# Fitting a helical minibinder to a phosphatase surface

How do you hold on to a protein surface that is partly oily and partly charged? Valines and prolines offer something to bury, but beside them sit acids and arginines, which are costly to take away from water unless they get a partner in return. That is the problem posed by our target, a phosphotyrosine protein phosphatase I domain-containing protein from Actinomycetota.

Here is the target: MGDPGTTGINVLLLCTGNMCRSPVAEAFLRRKVDAAGRTDVRVSSAGLLEAGRAAPDDNVAVMTSWGIDLIDHRSRQIDAEMLAAADLVVAMAREHVREVVVNVPDAWPRTFTLREIVRRGEEVGRRTAGQPLDEWIAKVHAGRSPAMLVGSSSADDVADPMGRSRKFYEAAAEEIEELVNRLYALVWGEQ

And here is the starting minibinder, 87 residues long: SNEPTKKELYAIIKAYVKSKVKKVASLLLKELDPEVIEEFREAAKELLEALENADESSAEEIQRKIRKFKKAYNKVMAALRRAEERR

Here is the predicted structure of the unmutated complex.
């Protein structure tokens, strides 16, 4: 149970354009949060590129098949205020984490790729009832090496479907939905 | 706080610069002002040299060079976007 007057947990989803991957992750996570009746979680997304761009038609179509309407989505460009306000930053690829760390080095301990936070979260176990989020994040972060941001590995990346056929958007949505469900269970499943 | 050490951070900044240099090198740059490309290359060179001499470079100097590099990179990407719009 949180402190009286606590406004809740802010989660920021991040990819390059905020057009394809992070809006999908935002939508799936928000759906889980809303379905559980949680009012203490705020989900948002942003990208590295200029704001104001719509989701591609293929992305809108794929997400409609999931019952989620992205037609009014407009991309946002990440800034220092968004990063400062976020309790957890979940990016789609290592290159996004690198960009965050170059610009705001002290965000490193709370910034993960979606694949990484799920993998590491499952290794350390679910956040227990009443455990502060920052405490659980510290356990997930423990032992991470910044060396992961120096190499060129794509092992922790959700593939970018931009410019590809609809089946790539379908595959990205399926992977993100599955990872988001696991992330939700890790962070909120016992809350 | 578990932010990267100075050495770790500088390695990350090197990887960041090299990634952007590779991105620009992969682009079809014939339609872009050569001065914009040269400004980007010079900014990358200056930042990488400062990172190689990290023990001698102040944090303030590195931050200034990062800002210069980002500005130059953004100029390349903006110029590319304008060229694509003309097609």

Every structure and binding outcome I describe is a computational estimate, and none has been measured.

At the start, the binder's N-terminal loop lies against the target's Pro105, Asp106, Trp108, Pro109 and Pro146. Helix 1 runs over the target's Arg98, Glu99, Val101, Val102, Leu149 and Val150, while helix 3 reaches its Val102, Asn103 and Glu50. In each round, a script makes replacements in the running best, and we compare the variant with that parent.

## 1. L9F + A11G

Within the binder, L9F + A11G sharply decreases predicted affinity for the target. Both positions are in helix 1. Leu9 rests on the target's Pro105, and the larger Phe9 reaches Val101 as well. Ala11 only grazes the target's Val150, and Gly11 grazes Pro146 instead. The binder's Ile12 also picks up the target's Trp108, and its Ser19 hydrogen-bonds to Arg98, so these extra contacts don't explain the loss. Glycine may loosen the helix, or the ring may fit awkwardly. We keep the starting design.

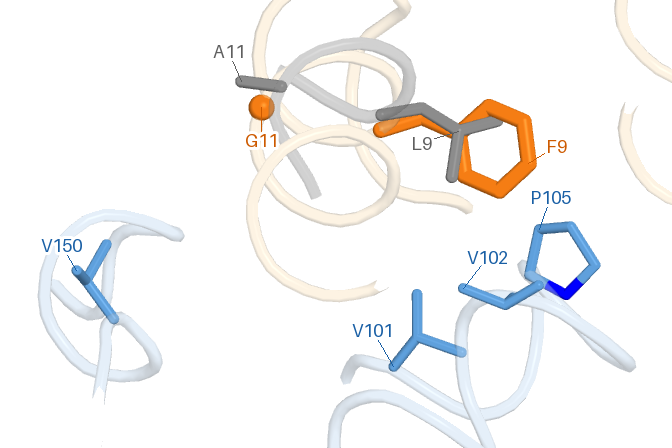
L9F + A11G near the target's Val101, Val102, Pro105 and Val150, with old side chains in gray, new ones in orange and target residues in blue. Each close-up shows one of several predicted models, with close polar atoms joined by dashes; a bond that most other predictions lack is treated as absent in the text.

## 2. I13L

Next we evaluate I13L, and this binder is predicted to bind more weakly than the running best. In helix 1, Ile13 just brushes the target's Val102. Leucine, with its branch one carbon farther out, settles against that valine, and the binder's Tyr16 gains a hydrogen bond to the target's Glu99. Nothing here accounts for the decline, but closer contact evidently need not mean a better design. Ile13 stays.

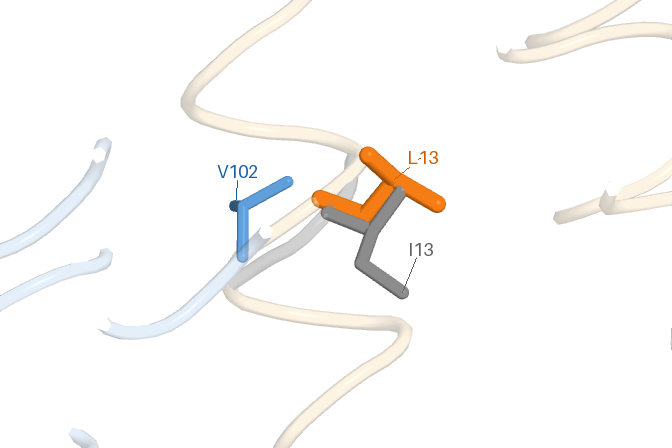
I13L beside the target's Val102.

## 3. E8N + I12S

When E8N + I12S is applied, contact with the target should weaken greatly. In the parent's helix 1, Glu8 leans on the target's Pro146, and Ile12 lies among Val101, Pro146 and Leu149. The variant cannot be placed reliably, so I have no new contacts to describe. A small, polar serine would plausibly leave that oily patch uncovered, although the shorter Asn8 may share the blame. We discard both.

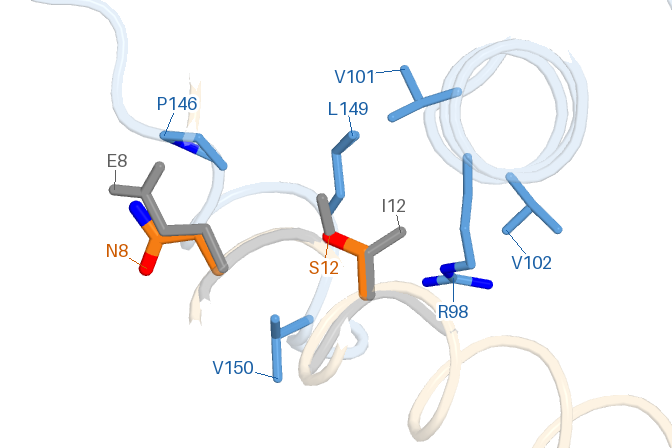
I12S + E8N laid onto the earlier design's pose, near the target's Val101, Pro146 and Leu149.

## 4. E8K + R81V

E8K + R81V is worth a look, because it severely impairs predicted binding. Glu8, the binder's contact with the target's Pro146, has its charge reversed. In helix 3, Arg81 forms a salt bridge with the target's Glu50, while sitting near the like-charged Arg53. Valine would remove that repulsion, but the salt bridge would go too. With no trustworthy model of this complex, either replacement could be responsible, and neither is kept.

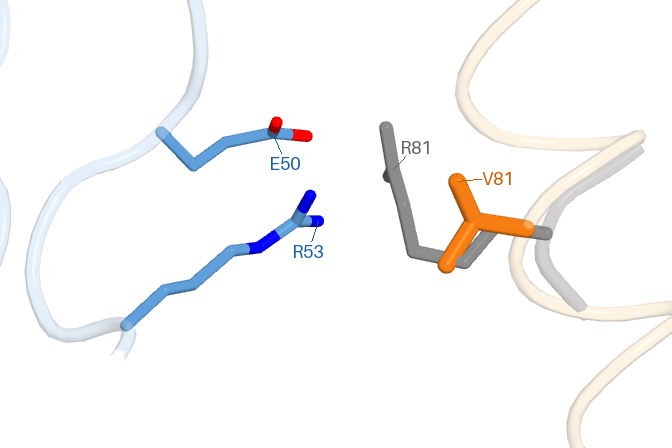
R81V laid onto the earlier design's pose, beside the target's Glu50 and Arg53.

## 5. I13H + A15S

The effect of I13H + A15S is to reduce predicted engagement relative to the running best. His13 presses on the target's Val102, which isoleucine hardly reaches. Ser15 keeps alanine's contact with the target's Val150, adds Arg98 and hydrogen-bonds to the backbone of Gly151. The binder's Pro4 also gains the target's Val101. Perhaps burying polar groups costs more than these contacts repay, though position 13 disappoints with nonpolar leucine too. The starting design remains our reference.

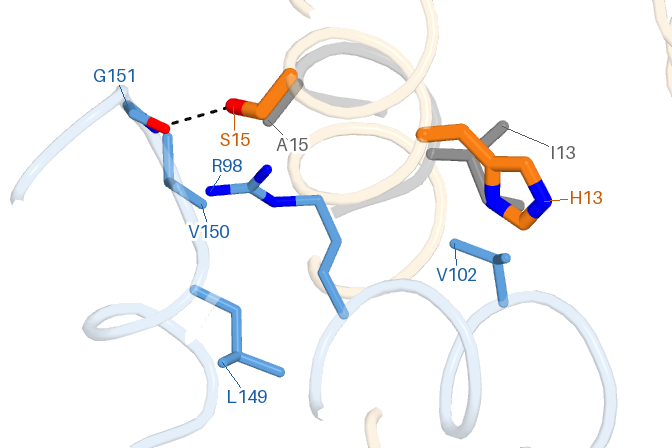
A15S + I13H with the target's Arg98, Val102, Val150 and Gly151.

## 6. E3Y + I66V

In the E3Y + I66V variant, predicted recognition of the target is improved over the running best. In the binder's loop, Glu3 lies against the target's Asp106, acid beside acid. Tyr3 keeps that contact without the negative charge and extends to Pro109, a natural partner for an aromatic ring. In helix 3, the shorter Val66 all but lets go of the target's Val102.

Elsewhere, the binder's Asn2 gains a backbone hydrogen bond to the target's Trp108, its Lys70 settles against Asn103, and its Pro4 leaves Pro105. Tyrosine is an appealing explanation, but this round alone cannot separate the replacements. Both go forward in the new running best.

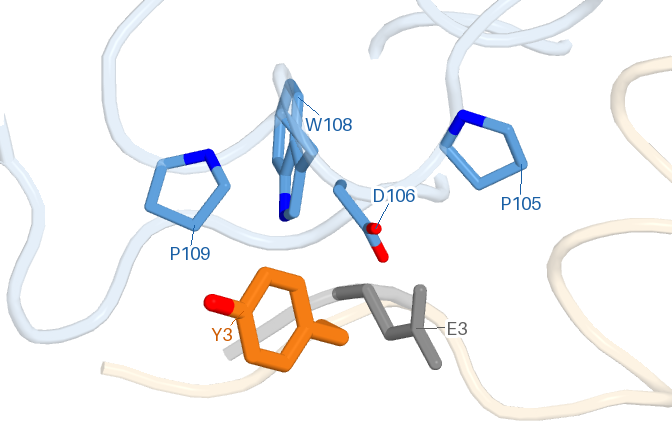
E3Y among the target's Pro105, Asp106, Trp108 and Pro109.

## 7. Y16Q

Within the binder, Y16Q causes a large drop in predicted affinity. From helix 1, Tyr16 spreads across the target's Arg98, Glu99 and Val102. Glutamine offers only a hydrogen bond to Glu99. The binder's Pro4 regains the target's Pro105, but its Leu9 loses that proline and its Lys70 no longer nestles against Asn103. Because this replacement comes alone, we can infer that the ring's broad surface is worth much more here than the new hydrogen bond. We retain Tyr16.

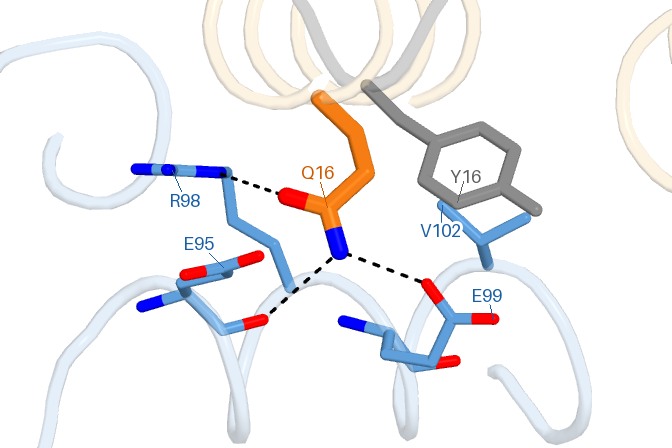
Y16Q facing the target's Arg98, Glu99 and Val102.

## 8. Y3S

We evaluate Y3S, and this binder is expected to bind more weakly than the running best. Serine hydrogen-bonds to the target's Asp106 but gives up tyrosine's packing on Asp106 and Pro109. The whole binder shifts. It gains contacts with the target's Pro105 and Val101, among others, while its Asn2 loses the bond to Trp108 and its Pro4 slips off Pro146. Being uncharged is apparently not enough at position 3; the ring's reach seems to matter. Tyr3 stays.

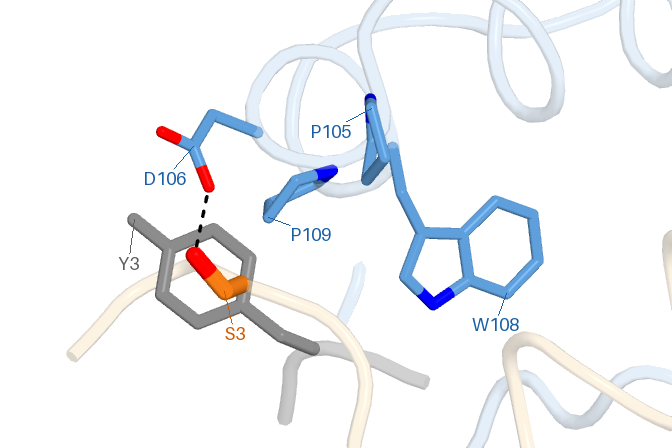
Y3S near the target's Asp106, Trp108 and Pro109.

## 9. I12M + A15D

When I12M + A15D is applied, contact with the target should become far weaker. In the running best, Ile12 sits against the target's Arg98 and Leu149, and Ala15 against Val150. No convincing arrangement emerges for the variant. Methionine is still nonpolar, but more flexible and differently shaped, while aspartate would put a charge against a valine. Either could spoil the seating of helix 1, and we drop the pair.

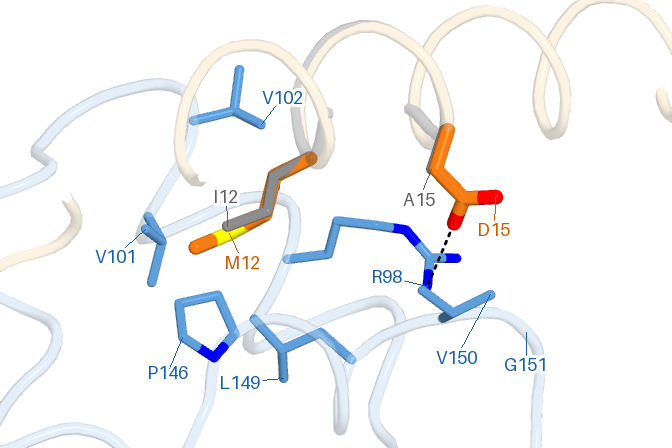
I12M + A15D with the target's Arg98, Leu149 and Val150.

## 10. S19K + K70D

S19K + K70D deserves a look, because it badly impairs modelled binding. In helix 1, Ser19 skims the target's Arg98, whereas Lys19 finds no lasting partner. In helix 3, Lys70 both lies against and hydrogen-bonds to the target's Asn103; the short, acidic Asp70 does neither and merely grazes Arg98.

The binder repositions. Its Tyr3, Leu9 and Tyr16 find new neighbours, but its Glu8 leaves the target's Pro146, its Leu9 leaves Pro105 and its Asn2 loses the bond to Trp108. Losing the hold on Asn103 may drive this, as may adding a positive charge near Arg98. The running best is unchanged.

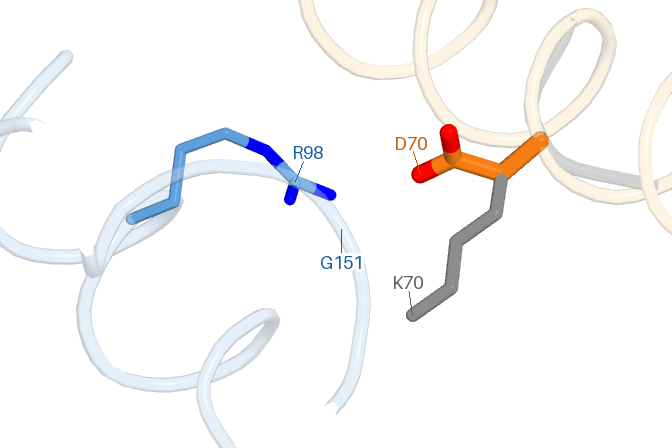
K70D, with the old binder laid onto the new pose and the target's Arg98 and Gly151 drawn.

## 11. I12W + A15K

With I12W + A15K, predicted engagement is greatly reduced relative to the running best. Isoleucine against the target's Arg98 and Leu149 becomes a bulky indole, and alanine against Val150 becomes a long, charged chain. How this variant would sit is uncertain, so crowding is only a guess. Smaller, more flexible and larger residues at position 12 have all fared poorly, though always alongside another replacement. We keep Ile12 and Ala15.

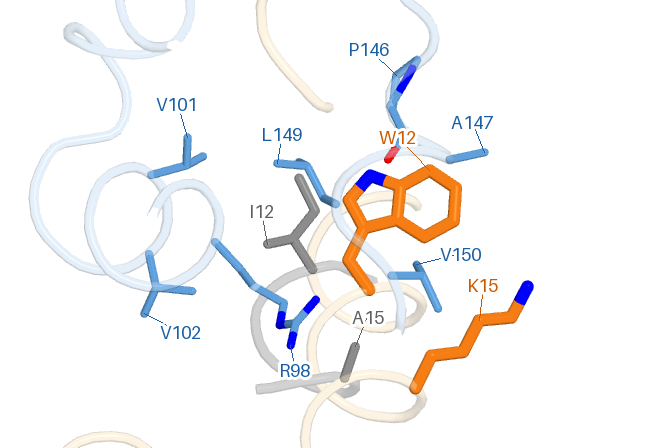
I12W + A15K with the target's Arg98, Val101, Leu149 and Val150.

## 12. Y3E

In the Y3E variant, predicted recognition is poorer than in the running best. This restores the original glutamate while leaving Val66 in place, so it isolates position 3. Glu3 touches the target's Asp106 but not Pro109. The binder's Pro4 returns to the target's Pro105, while its Asn2 loses the bond to Trp108, its Lys70 the packing on Asn103, and its Arg81 the salt bridge with Glu50. Tyrosine thus outperforms both glutamate and serine, plausibly by covering Pro109, and it stays.

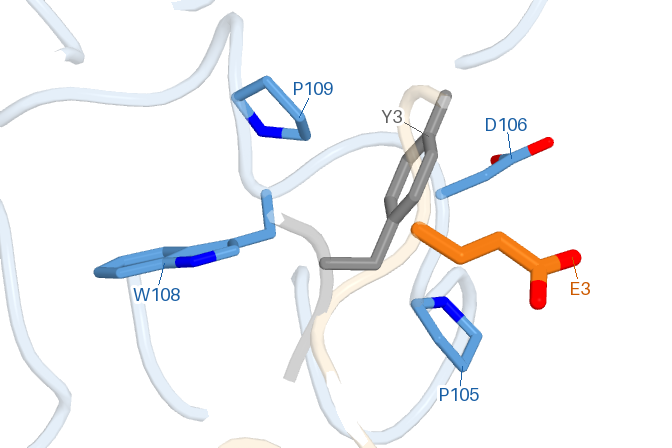
Y3E beside the target's Asp106, Trp108 and Pro109.

## 13. P4R + Y16L

Within the binder, P4R + Y16L steeply decreases expected affinity. The parent's Pro4 rests on the target's Trp108 and Pro146, and its Tyr16 covers Arg98, Glu99 and Val102. The variant's position on the target is unresolved. Arginine would bring charge to a nonpolar patch, and leucine lacks tyrosine's flat face and hydroxyl. The result agrees with round 7, but cannot be pinned on position 16 alone. Neither replacement is adopted.

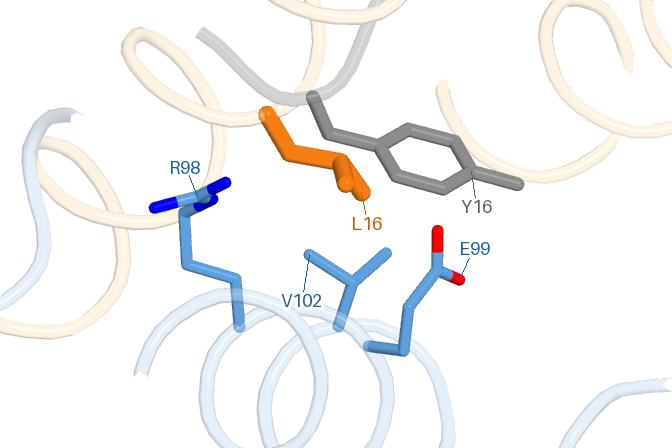
Y16L near the target's Arg98, Glu99 and Val102.

## 14. P4L

We evaluate P4L, and this binder is predicted to bind more strongly than the running best. In the loop, leucine keeps proline's partners, the target's Trp108 and Pro146. The binder's Ile12 regains the target's Val101, while its Asn2 gives up the backbone bond to Trp108. The gain belongs to this replacement, although the contacts don't settle why. Leucine may fill the nonpolar patch better, or removing proline's ring may let the loop relax. Leu4 joins the running best.

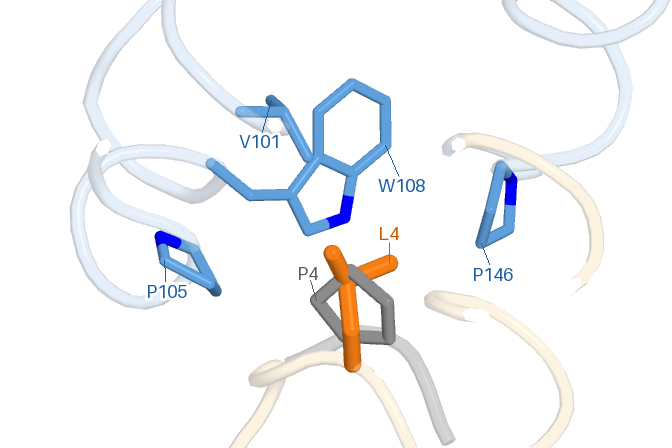
P4L among the target's Val101, Pro105, Trp108 and Pro146.

## 15. I13A + A59L

When I13A + A59L is applied, contact with the target should strengthen. That is curious, because Ala13, like isoleucine, scarcely meets the target's Val102, and position 59 in helix 3 has no persistent target contact before or after.

The differences appear elsewhere. The binder's Met77 now rests on the target's Leu49, and its Arg81 hydrogen-bonds to the backbone of Ala51. Its Ile12 loses Val101, and its Lys70 loses the hydrogen bond to Asn103. Perhaps the helices repack and present helix 3 differently, but neither replacement can take the credit alone. We carry both forward.

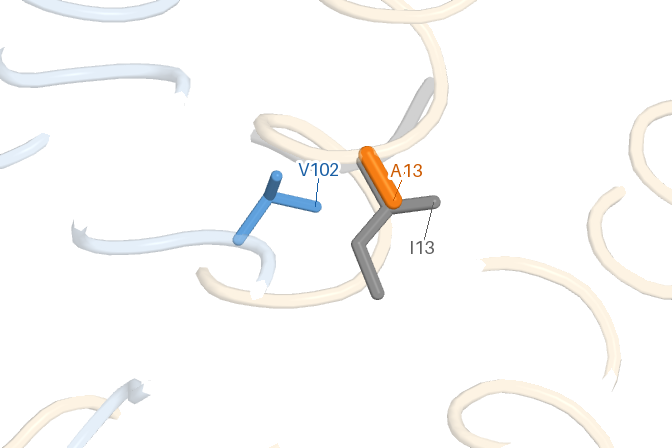
I13A beside the target's Val102.

## 16. L4V + M77L

L4V + M77L is worth a look, because it impairs predicted binding. In the running best, Leu4 now touches the target's Pro105 as well as Trp108 and Pro146, and the shorter valine misses Pro105. In helix 3, Leu77 only skims the target's Leu49, where methionine makes full contact.

The binder's backbone bond to the target's His141 passes from Asn2 to Ser1, and its Leu9 gains Val102. However, its Tyr3 loses Pro109 and its Arg81 loses the bond to Ala51. Both replacements remain nonpolar, so reduced reach is a reasonable suspect. We keep Leu4 and Met77.

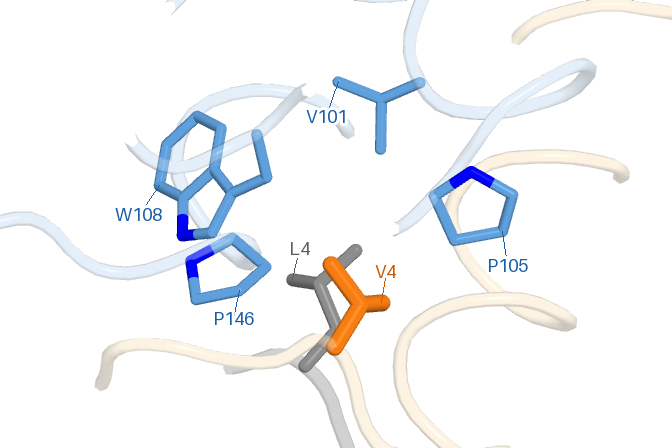
L4V with the target's Val101, Pro105, Trp108 and Pro146.

## What this target wants

The best design overall comes from round 15 and carries E3Y + P4L + I13A + A59L + I66V. It is predicted to bind far better than the start, and its interface is modelled with confidence.

Its sequence is: SNYLTKKELYAIAKAYVKSKVKKVASLLLKELDPEVIEEFREAAKELLEALENADESSLEEIQRKVRKFKKAYNKVMAALRRAEERR

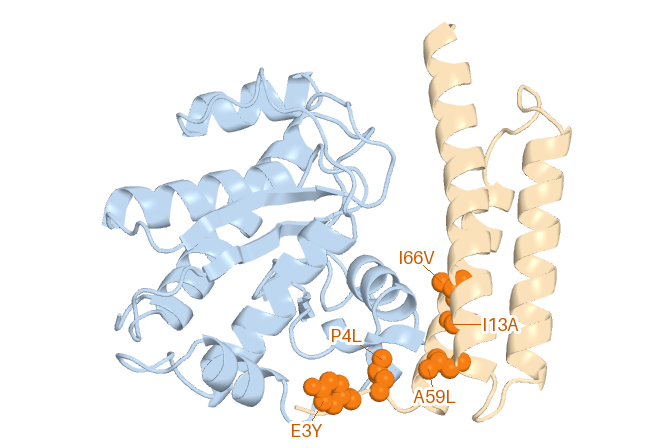
The whole final complex, with the target in pale blue, the binder in pale orange and side chains that differ from the start as orange spheres.

In the binder's loop, the predictions favor an aromatic ring at position 3, over the target's Pro109, and leucine at position 4, against Pro105, Trp108 and Pro146.

In helix 1, they favor Tyr16 across the target's Arg98, Glu99 and Val102. They also support keeping Ile12 against the target's Arg98 and Leu149, a small Ala15 against Val150, and Glu8 and Leu9 on Pro146 and Pro105, although that evidence comes from paired replacements. The binder's Lys20 supplies a salt bridge to the target's Glu99 that is never tested. Position 13 can be small, at least alongside Leu59.

In helix 3, the favored design uses long side chains: Lys70 on the target's Asn103, Met77 on Leu49, and Arg81 and Arg82 paired with Glu50. The binder's Val66 adds a nonpolar contact with the target's Val102.

The predictions discourage exchanging either interface tyrosine for a smaller polar residue, even one that makes a hydrogen bond, and pressing position 13 harder against the target's Val102. More tentatively, they argue against charge at binder positions 4 and 15, and against shortening the side chains that reach out from helix 3. What they favor is well-fitted nonpolar and aromatic surface, with complementary charges alongside.